# Designing a nanobody against an Hpt domain

The target is an Hpt domain-containing protein, and the sequence used here may be just one domain of it.

Target sequence: MQDISPTVDFPYLEGFAAGDFVVIDAVLGLFCEQAQIWMALLETDGDQWIDAVHTIKGAARGIGAFPLGEACERAEAVGPAGIGAVRRALDAALLEVEAYRQGLAVRQA

The site lies on helices. It includes a largely hydrophobic surface around the target's Phe16, Val23, Val27 and Leu30, along with polar residues such as His54, Thr55 and Arg61. The binder is a nanobody, which approaches this site with its loops CDR1, CDR2 and CDR3.

Starting nanobody: QVQLQESGGGLVQPGGSLRLSCAASGTLFKFAERGWYRQAPGKERELVASIDVEGSTDYAESVEGRFTISRDNVKNTLYLQMNSLKPEDTAMYYCRDDFVSSWGQGTQVTVSS

Co-folded model of the target and the binder:
């Protein structure tokens, strides 16, 4: 884990996907779709946030959103008090992903 | 959506070995952390082994040294090699895709004399 990590490490993702931008766009699209579900689960009373946080952690690490993954790991350790940080990190990652995907869509047009 | 299919379970004697497989659909297999879980009769489902996108593994203490998780990103398949099996390993084994919180249908492992 980096001391100073970007919100989403797109060079890492591009390397991991071997420069296959079709696959990159597909996995980022899946991330965006799932994030809507996760946001709702994080705001629900009870313990549904526990599984959501675990899932977000795995997805974040899969696309290179390492600060989001760290926020999830902390929330797993500290409990509901960490949910706010997860939501903020998820929002930040989504903005970066959406901007990156717009760049991909322009290149394919 | 990711679909998961477990296989490789069966009846085996104590000390025996089995290799579980979990086939996943799609080209996004390598982007998900994945795990094997098990649920014995009358018990809660527990994590057995996990593997992250970089290949780093983690194991439950009860299986460490006996079980090995691995993934084949070409065949989109997750594996669990189970050696030195004991009766307490008897359970339904499930694979999970941590990206979308998806589970397979399970494969039964029974360790009995």
């Amino acid at each position: 884990m980096q001391d100073i990590s970007p919100t989403v490490d797109f060079p890492y993702l591009e390397g991991f996907a071997a420069g296959d931008f079709v696959v990159i766009d597909a996995v980022l699209g899946l991330f965006c779709e799932q994030a809507q579900i996760w946001m709702a689960l994080l705001e629900t009373d009870g313990d549904q946030w526990i599984d959501a946080v675990h899932t977000i952690k795995g997805a974040a690490r899969g696309i290179g959103a390492f600060p989001l993954g760290e926020a999830c790991e902390r929330a797993e350790a500290v409990g509901p008090a960490g949910i706010g940080a997860v939501r903020r990190a998820l929002d930040a990652a989504l903005l970066e992903v959406e901007a990156y995907r717009q760049g991909l869509a322009v290149r394919q047009a | 959506q990711v679909q998961l299919q477990e296989s490789g379970g069966g009846l085996v004697q104590p000390g025996g070995s089995l290799r579980l497989s979990c086939a996943a659909s799609g080209t996004l297999f390598k982007f998900a952390e994945r795990g094997w879980y098990r649920q014995a009769p009358g018990k809660e489902r527990e994590l057995v082994a996990s593997i992250d996108v970089e290949g780093s593994t983690d194991y439950a203490e009860s299986v460490e040294g006996r079980f090995t998780i691995s993934r084949d990103n070409v065949k989109n398949t997750l594996y669990l090699q189970m050696n030195s099996l004991k009766p307490e390993d008897t359970a339904m084994y499930y694979c999970r895709d941590d990206f979308v919180s998806s589970w397979g249908q399970g494969t039964q492992v029974t360790v009995s004399s």

Numbering is sequential along each chain and follows no antibody scheme. All structures and binding effects here come from computation, not experiment. Every mutation is in the nanobody, and each design is built on and compared with the template, meaning the best design so far.

## The edge of CDR3, and CDR2

The first design has lysine in place of Asp58 and threonine in place of Val100. Asp58, in CDR2, has no lasting contact with the target, while Val100, in CDR3, rests against the target's Leu30 and Gln34. Computed binding is essentially unchanged, so the template stays. Lys58 makes no lasting contact either, and Thr100 keeps only Leu30. Elsewhere, the binder's Val53 reaches the target's Phe16, while contacts with the target's Ala17 and Asp51 disappear. Threonine is shaped much like valine, which may be why it is tolerated.

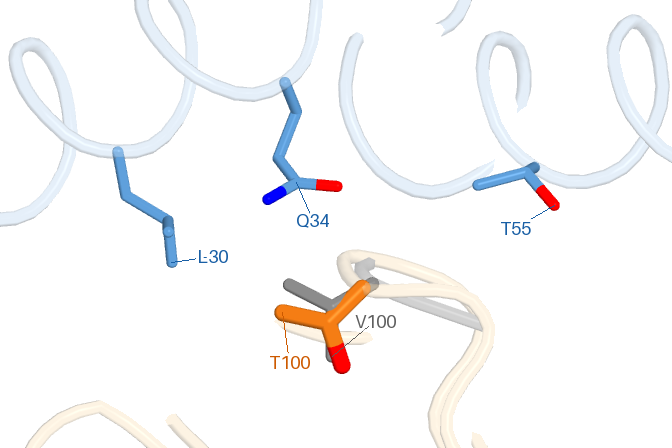
Threonine (new, orange) in place of Val100 (old, gray), with the target's Leu30, Gln34 and Thr55 in blue. These views use one predicted model apiece and draw its polar contacts as dashes; the text follows the consensus of the predictions, so the two can differ.

Next comes tryptophan in place of Glu54, a CDR2 residue that hydrogen-bonds to the target's Tyr12. This design is expected to be a stronger binder and becomes the template. Trp54 retains the hydrogen bond and also lies against the target's Arg61 and Phe66. A broad aromatic ring suits both neighbors, though the gain could also come from removing glutamate's charge.

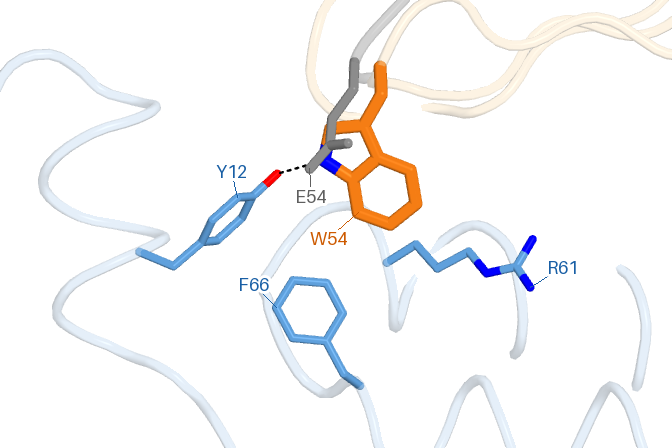
Tryptophan in place of Glu54, with the target's Tyr12, Arg61 and Phe66.

## CDR1 and CDR3 on the hydrophobic surface

Leucine in place of Phe31 is paired with methionine in place of Val100. The binder's Phe31, in CDR1, nestles among the target's Leu13, Phe16, Val23 and Val27, and Val100 meets Leu30 and Gln34. Computed binding goes down sharply. No reliable complex is predicted, so there are no new contacts to inspect. Both replacements are hydrophobic, which suggests that shape matters too, but either could be responsible.

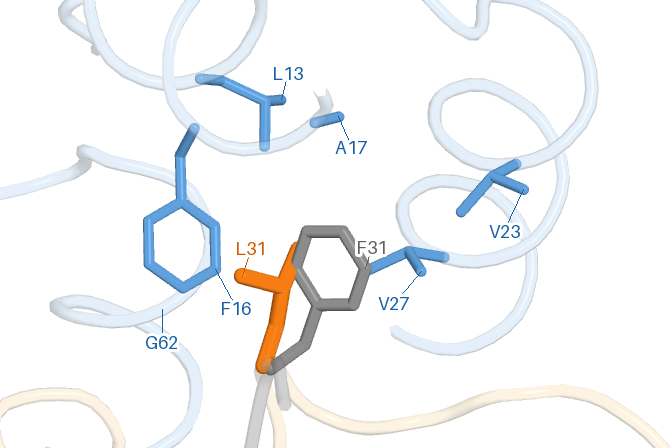
Leucine in place of Phe31, with target residues including Leu13, Phe16, Val23 and Val27.

Another design carries threonine in place of Leu28 and lysine in place of Val100. Leu28, in CDR1, covers the target's Ala26 and Val27, while Val100 sits on Leu30 and Gln34. The pair is predicted to be strongly deleterious, and the nanobody's position becomes uncertain. A long, charged lysine may sit poorly beside the target's Leu30, although this design cannot separate the two mutations.

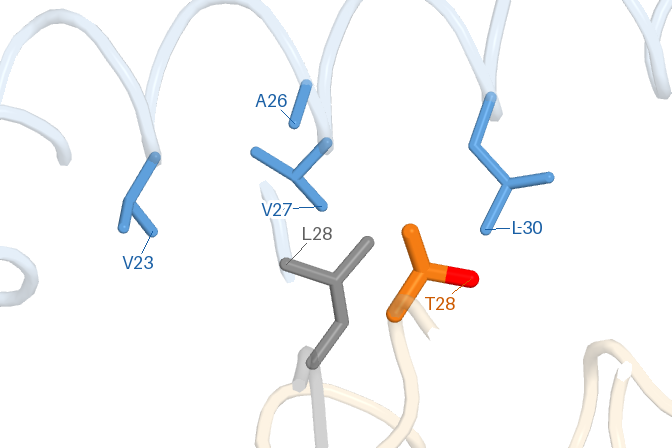
Threonine in place of Leu28, laid onto the template's pose, with the target's Val23, Ala26, Val27 and Leu30.

Isoleucine in place of Phe31 is a single mutation, at the ring that contacts the target's Leu13, Phe16, Val23 and Val27. It is expected to reduce affinity greatly, and no dependable binding mode emerges. Here the effect belongs to position 31 alone. A smaller, branched side chain probably cannot fill the space that the flat ring occupies.

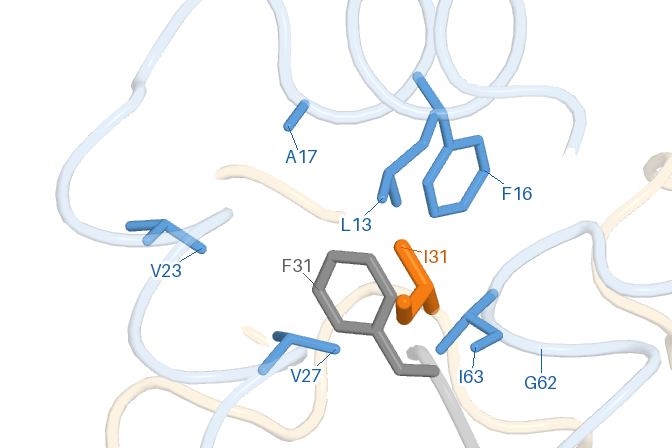
Isoleucine in place of Phe31, with target residues including Leu13, Phe16, Val23 and Val27.

## The polar contacts of CDR3 and CDR2

Now consider methionine in place of Arg96. This CDR3 arginine forms a salt bridge with the target's Asp51 and a hydrogen bond with its Thr55. Computed binding falls steeply, leaving no trustworthy structure of the complex. Methionine is long but uncharged and cannot reproduce these interactions, which may matter in this template.

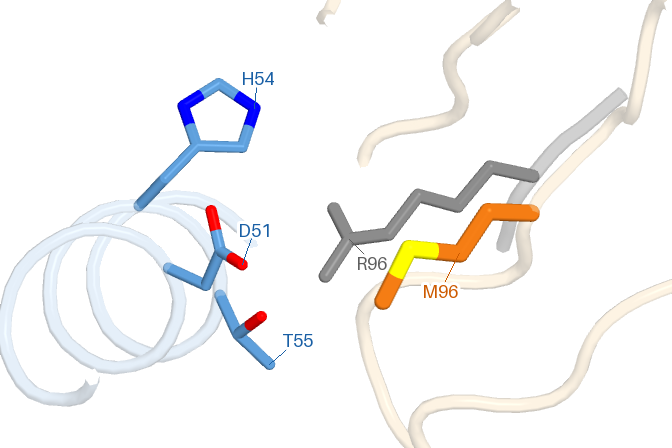
Methionine in place of Arg96, with the target's Asp51, His54 and Thr55.

Threonine in place of Arg96 comes together with asparagine in place of Ser101. Arg96 bonds to the target's Asp51 and Thr55, whereas Ser101 only grazes them. The result is expected to be a weaker binder, again with an unsettled position, and the template is kept. Loss of the arginine is a plausible cause, but the asparagine may contribute.

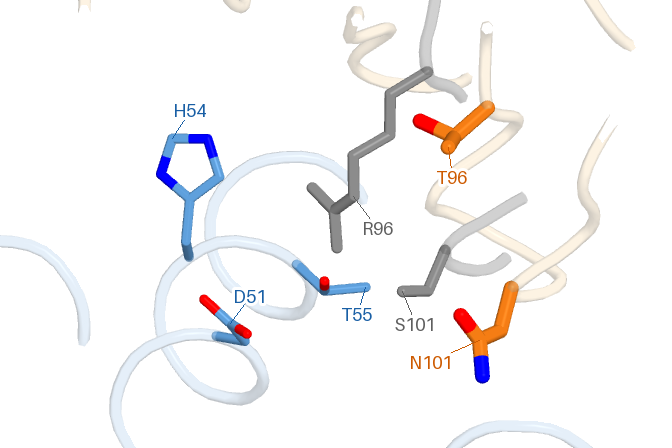
Threonine in place of Arg96 and asparagine in place of Ser101, with the target's Asp51, His54 and Thr55.

Back in CDR2, a design puts glutamine in place of Trp54, which hydrogen-bonds to the target's Tyr12 and leans on Arg61 and Phe66. The mutation is predicted to be about neutral, and tryptophan stays in the template. Gln54 merely brushes Tyr12, so the ring's contacts appear dispensable. What glutamine and tryptophan share is a lack of charge, so the earlier gain may owe more to losing glutamate than to adding packing.

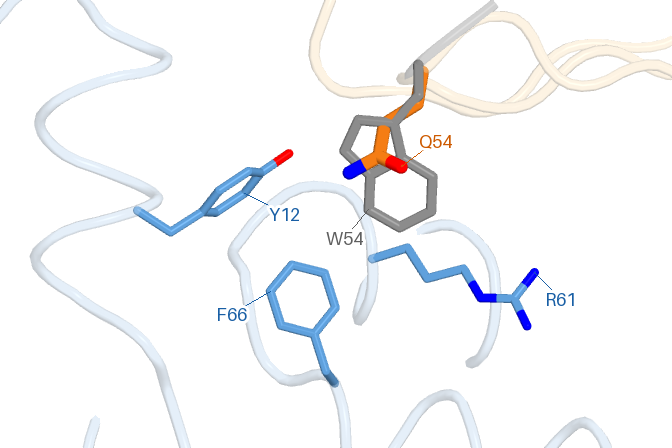
Glutamine in place of Trp54, with the target's Tyr12, Arg61 and Phe66.

## The flanks of CDR1 and the base of CDR3

Threonine in place of Leu28 returns, this time with methionine in place of Arg34. Leu28 lies on the target's Ala26 and Val27, and the binder's Arg34 has no persistent target contact. Together they are predicted to boost binding, and both enter the template. Thr28 touches the target's Val27 and Leu30, Met34 stays out of contact, and the binder's Glu33 leaves the target's Gly58. These contacts do not explain the gain, and neither mutation can claim it alone. Since threonine can be accommodated at 28, Lys100 becomes the likelier cause of the earlier loss.

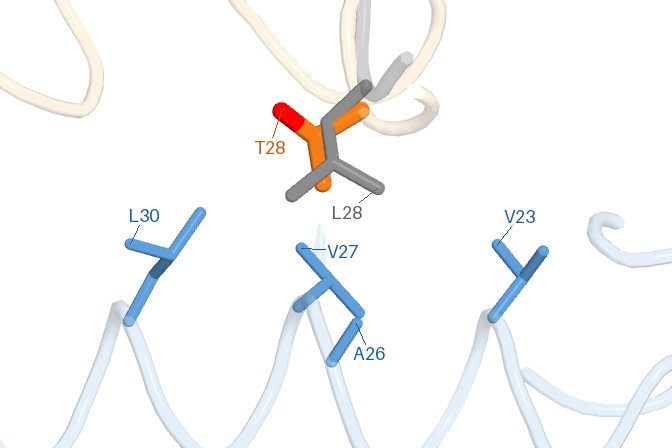
Threonine in place of Leu28, with the target's Val23, Ala26, Val27 and Leu30.

On this template, methionine in place of Arg96 is tried again. The arginine here forms its salt bridge with the target's Asp51. Computed binding goes up, and Met96 is carried forward. The methionine has no lasting target contact, but the binder's Asp98 shifts its hydrogen bond from the target's His54 to Thr55 and packs there, while Thr28 gains the target's Ala26.

The same mutation thus has opposite predicted effects in templates that differ only at positions 28 and 34. Perhaps those changes let the loops settle in a way that no longer depends on the salt bridge. A mutation's effect has to be judged in its sequence context.

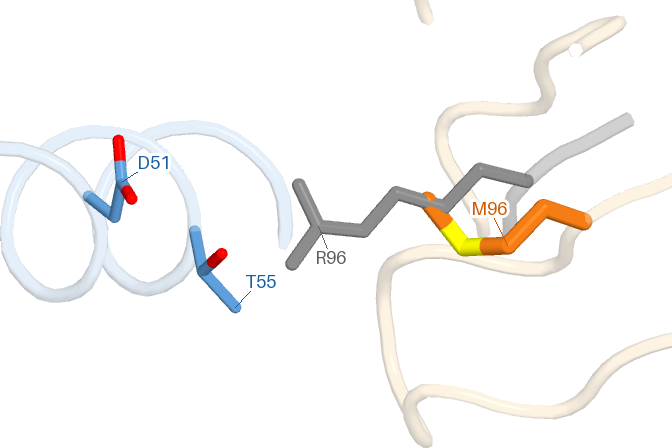
Methionine in place of Arg96, with the target's Asp51 and Thr55.

## The aromatic residues of CDR1 and CDR3

Valine in place of Phe31 alters a side chain that now contacts the target's Leu13, Phe16, Ala17, Val23 and Val27. This is predicted to diminish binding severely, and no well-defined complex results. Like isoleucine, valine branches close to the backbone and probably leaves much of the hydrophobic patch uncovered.

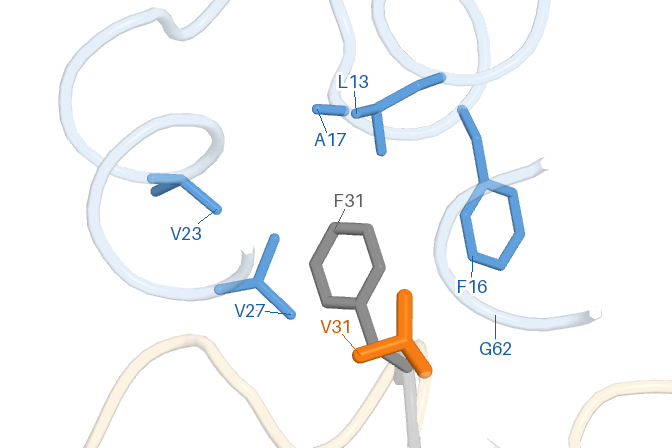
Valine in place of Phe31, laid onto the template's pose, with target residues including Leu13, Phe16 and Val27.

The following design combines glutamine in place of Thr28 with methionine in place of Phe99. Thr28 touches the target's Ala26, Val27 and Leu30. Phe99, in CDR3, fits among the target's Val27, Leu30, Phe31, Ala59 and Ile63. A much weaker binder is expected, with no reliable placement. Flexible methionine may be a poor substitute for a rigid ring, though polar glutamine on a hydrophobic surface could also be costly.

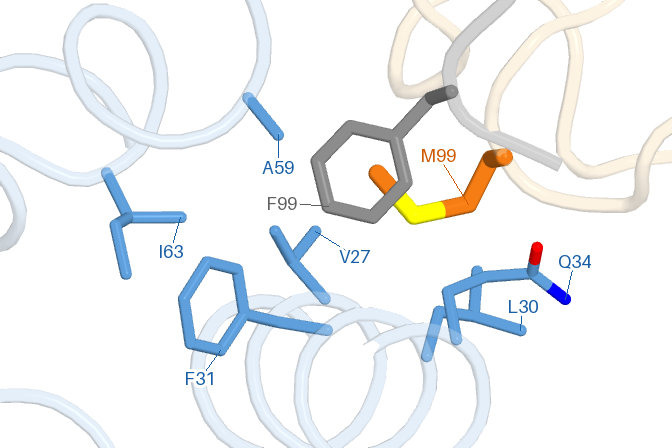
Methionine in place of Phe99, with target residues including Val27, Leu30, Phe31 and Ala59.

With glycine in place of Phe31, the side chain spanning the target's Leu13, Phe16, Ala17, Val23 and Val27 is removed entirely. Computed binding drops a long way, and the docking is uncertain. Glycine presumably leaves a gap and may also loosen CDR1.

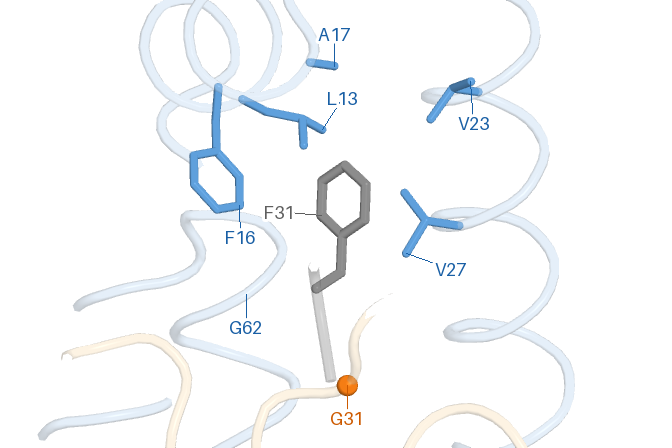
Glycine in place of Phe31, laid onto the template's pose, with target residues including Leu13, Phe16 and Val27.

Within CDR3, leucine in place of Asp98 accompanies tyrosine in place of Phe99. Asp98 hydrogen-bonds to and rests on the target's Thr55, while Phe99 occupies the pocket formed by Val27, Leu30, Phe31, Ala59 and Ile63. The combination is expected to reduce affinity substantially, and its contacts cannot be assigned. Leucine's side chain cannot hydrogen-bond, and tyrosine brings a hydroxyl into nonpolar surroundings. Either might account for the loss.

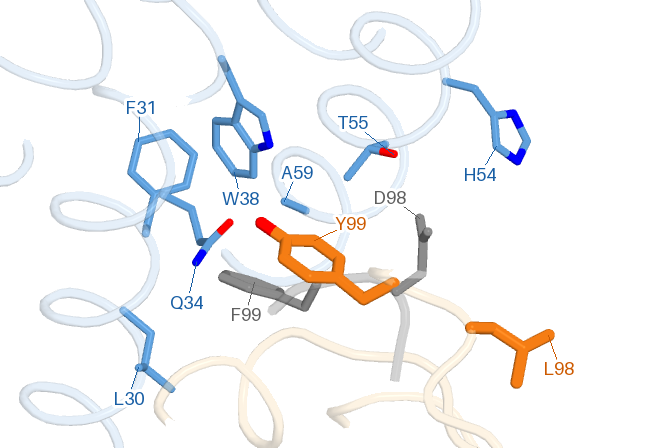
Leucine in place of Asp98 and tyrosine in place of Phe99, with target residues including Leu30, Phe31, Thr55 and Ala59.

Both rings change in a design with proline in place of Phe31 and leucine in place of Phe99. In the template they meet the target's Val27, with the CDR1 ring extending toward Phe16 and the CDR3 ring toward Ala59. The predicted effect is highly deleterious, and no convincing complex forms. Both replacements offer less hydrophobic surface, and proline may distort its loop, but their shares cannot be separated.

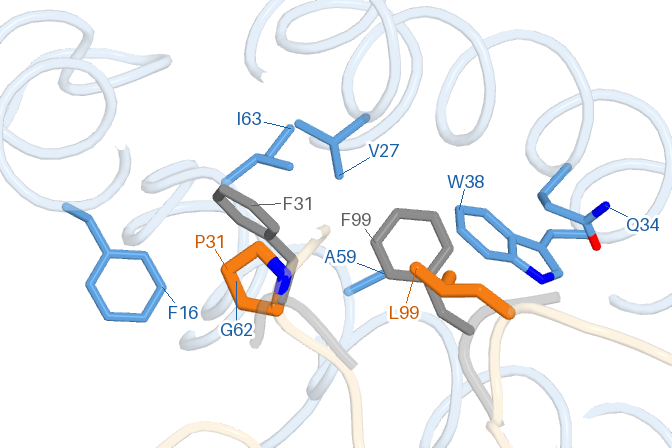
Proline in place of Phe31 and leucine in place of Phe99, laid onto the template's pose, with target residues including Phe16, Val27 and Ala59.

Tyrosine in place of Phe31 is then combined with leucine in place of Val100. The binder's Phe31 covers the target patch around Phe16 and Val27, and Val100 borders Leu30 and Gln34. Computed binding goes far down, with no stable placement. Each side chain grows, so crowding is possible, as is an unsatisfied tyrosine hydroxyl. The design does not show which mutation is responsible.

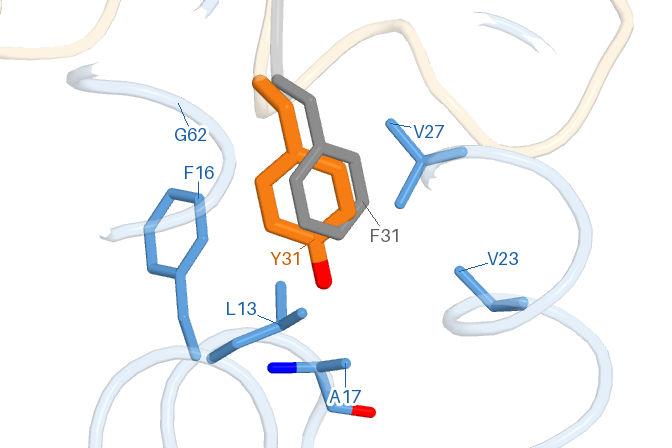
Tyrosine in place of Phe31, laid onto the template's pose, with target residues including Leu13, Phe16 and Val27.

## The start of CDR1

Aspartate in place of Thr27 is introduced with leucine in place of Thr28. The binder's Thr27 only skims the target's Val23 and Ala26, and Thr28 contacts Ala26, Val27 and Leu30. These mutations are expected to enhance affinity, and the design becomes the template. Asp27 packs against the target's Val23, and the restored Leu28 against Ala26 and Val27. The binder's Phe99 gains the target's Gln34 but loses Ile63, and the binder's Phe31 loses Ala17. Leucine suits this nonpolar surface, and aspartate may keep its charge in solvent, but neither is tested alone.

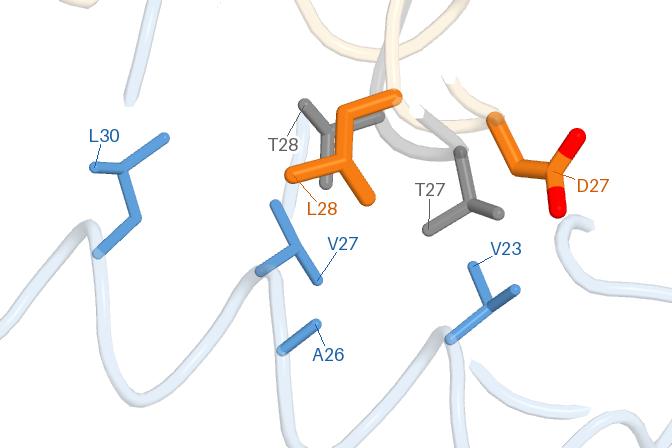
Aspartate in place of Thr27 and leucine in place of Thr28, with the target's Val23, Ala26, Val27 and Leu30.

Leucine in place of Asp27 is paired with tyrosine in place of Asp52. Asp27 rests on the target's Val23, and Asp52, in CDR2, hardly reaches the target's Arg61. This design is predicted to diminish binding greatly, and the complex is left unresolved. The sparse original contacts do not explain so large a change. Tyrosine's bulk, or the loss of negative charge, may be involved.

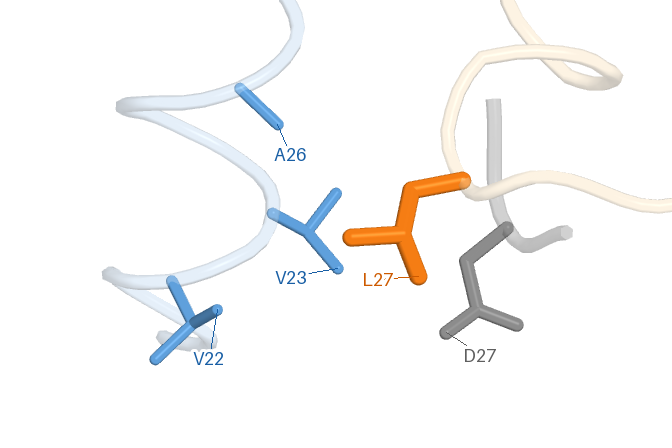
Leucine in place of Asp27, laid onto the template's pose, with the target's Val22, Val23 and Ala26.

## The complete interface

The best design differs from the start by Asp27, Met34, Trp54 and Met96. It is expected to be a much stronger binder, and its interface is predicted with confidence.

Final nanobody: QVQLQESGGGLVQPGGSLRLSCAASGDLFKFAEMGWYRQAPGKERELVASIDVWGSTDYAESVEGRFTISRDNVKNTLYLQMNSLKPEDTAMYYCMDDFVSSWGQGTQVTVSS

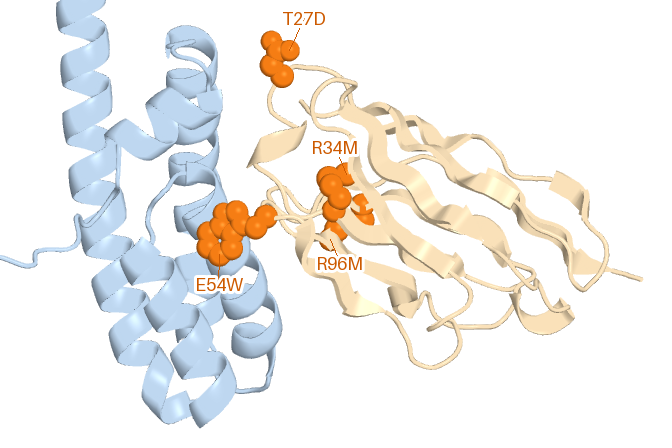
The final complex, with the target in pale blue, the binder in pale orange and side chains that differ from the start as orange spheres.

The predictions favor a hydrophobic core built on two binder phenylalanines. Phe31 covers the target's Leu13, Phe16, Val23 and Val27, and Phe99 fits against the target's Val27, Leu30, Phe31, Gln34 and Ala59. The case for position 31 is firmer, because single mutations isolate it, whereas position 99 is only changed alongside others. Around this core, the predictions favor leucine or threonine at 28 and a compact valine or threonine at 100.

At the rim, the binder's Asp27 touches the target's Val23, Lys30 hydrogen-bonds to the backbone of Phe16, Glu33 to His54, and Asp98 to Thr55. The binder's Val53 and Trp54 lie on the target's Arg61, with uncharged tryptophan or glutamine doing similarly well at 54. Methionine at 96 is favored only in the background carrying Met34, where the salt bridge to the target's Asp51 proves dispensable.

The predictions argue most clearly against smaller side chains at binder position 31. On evidence from paired mutations, they also discourage replacing Phe99 or Asp98, enlarging Val100, or exchanging the aspartates at 27 and 52 for bulky hydrophobic residues.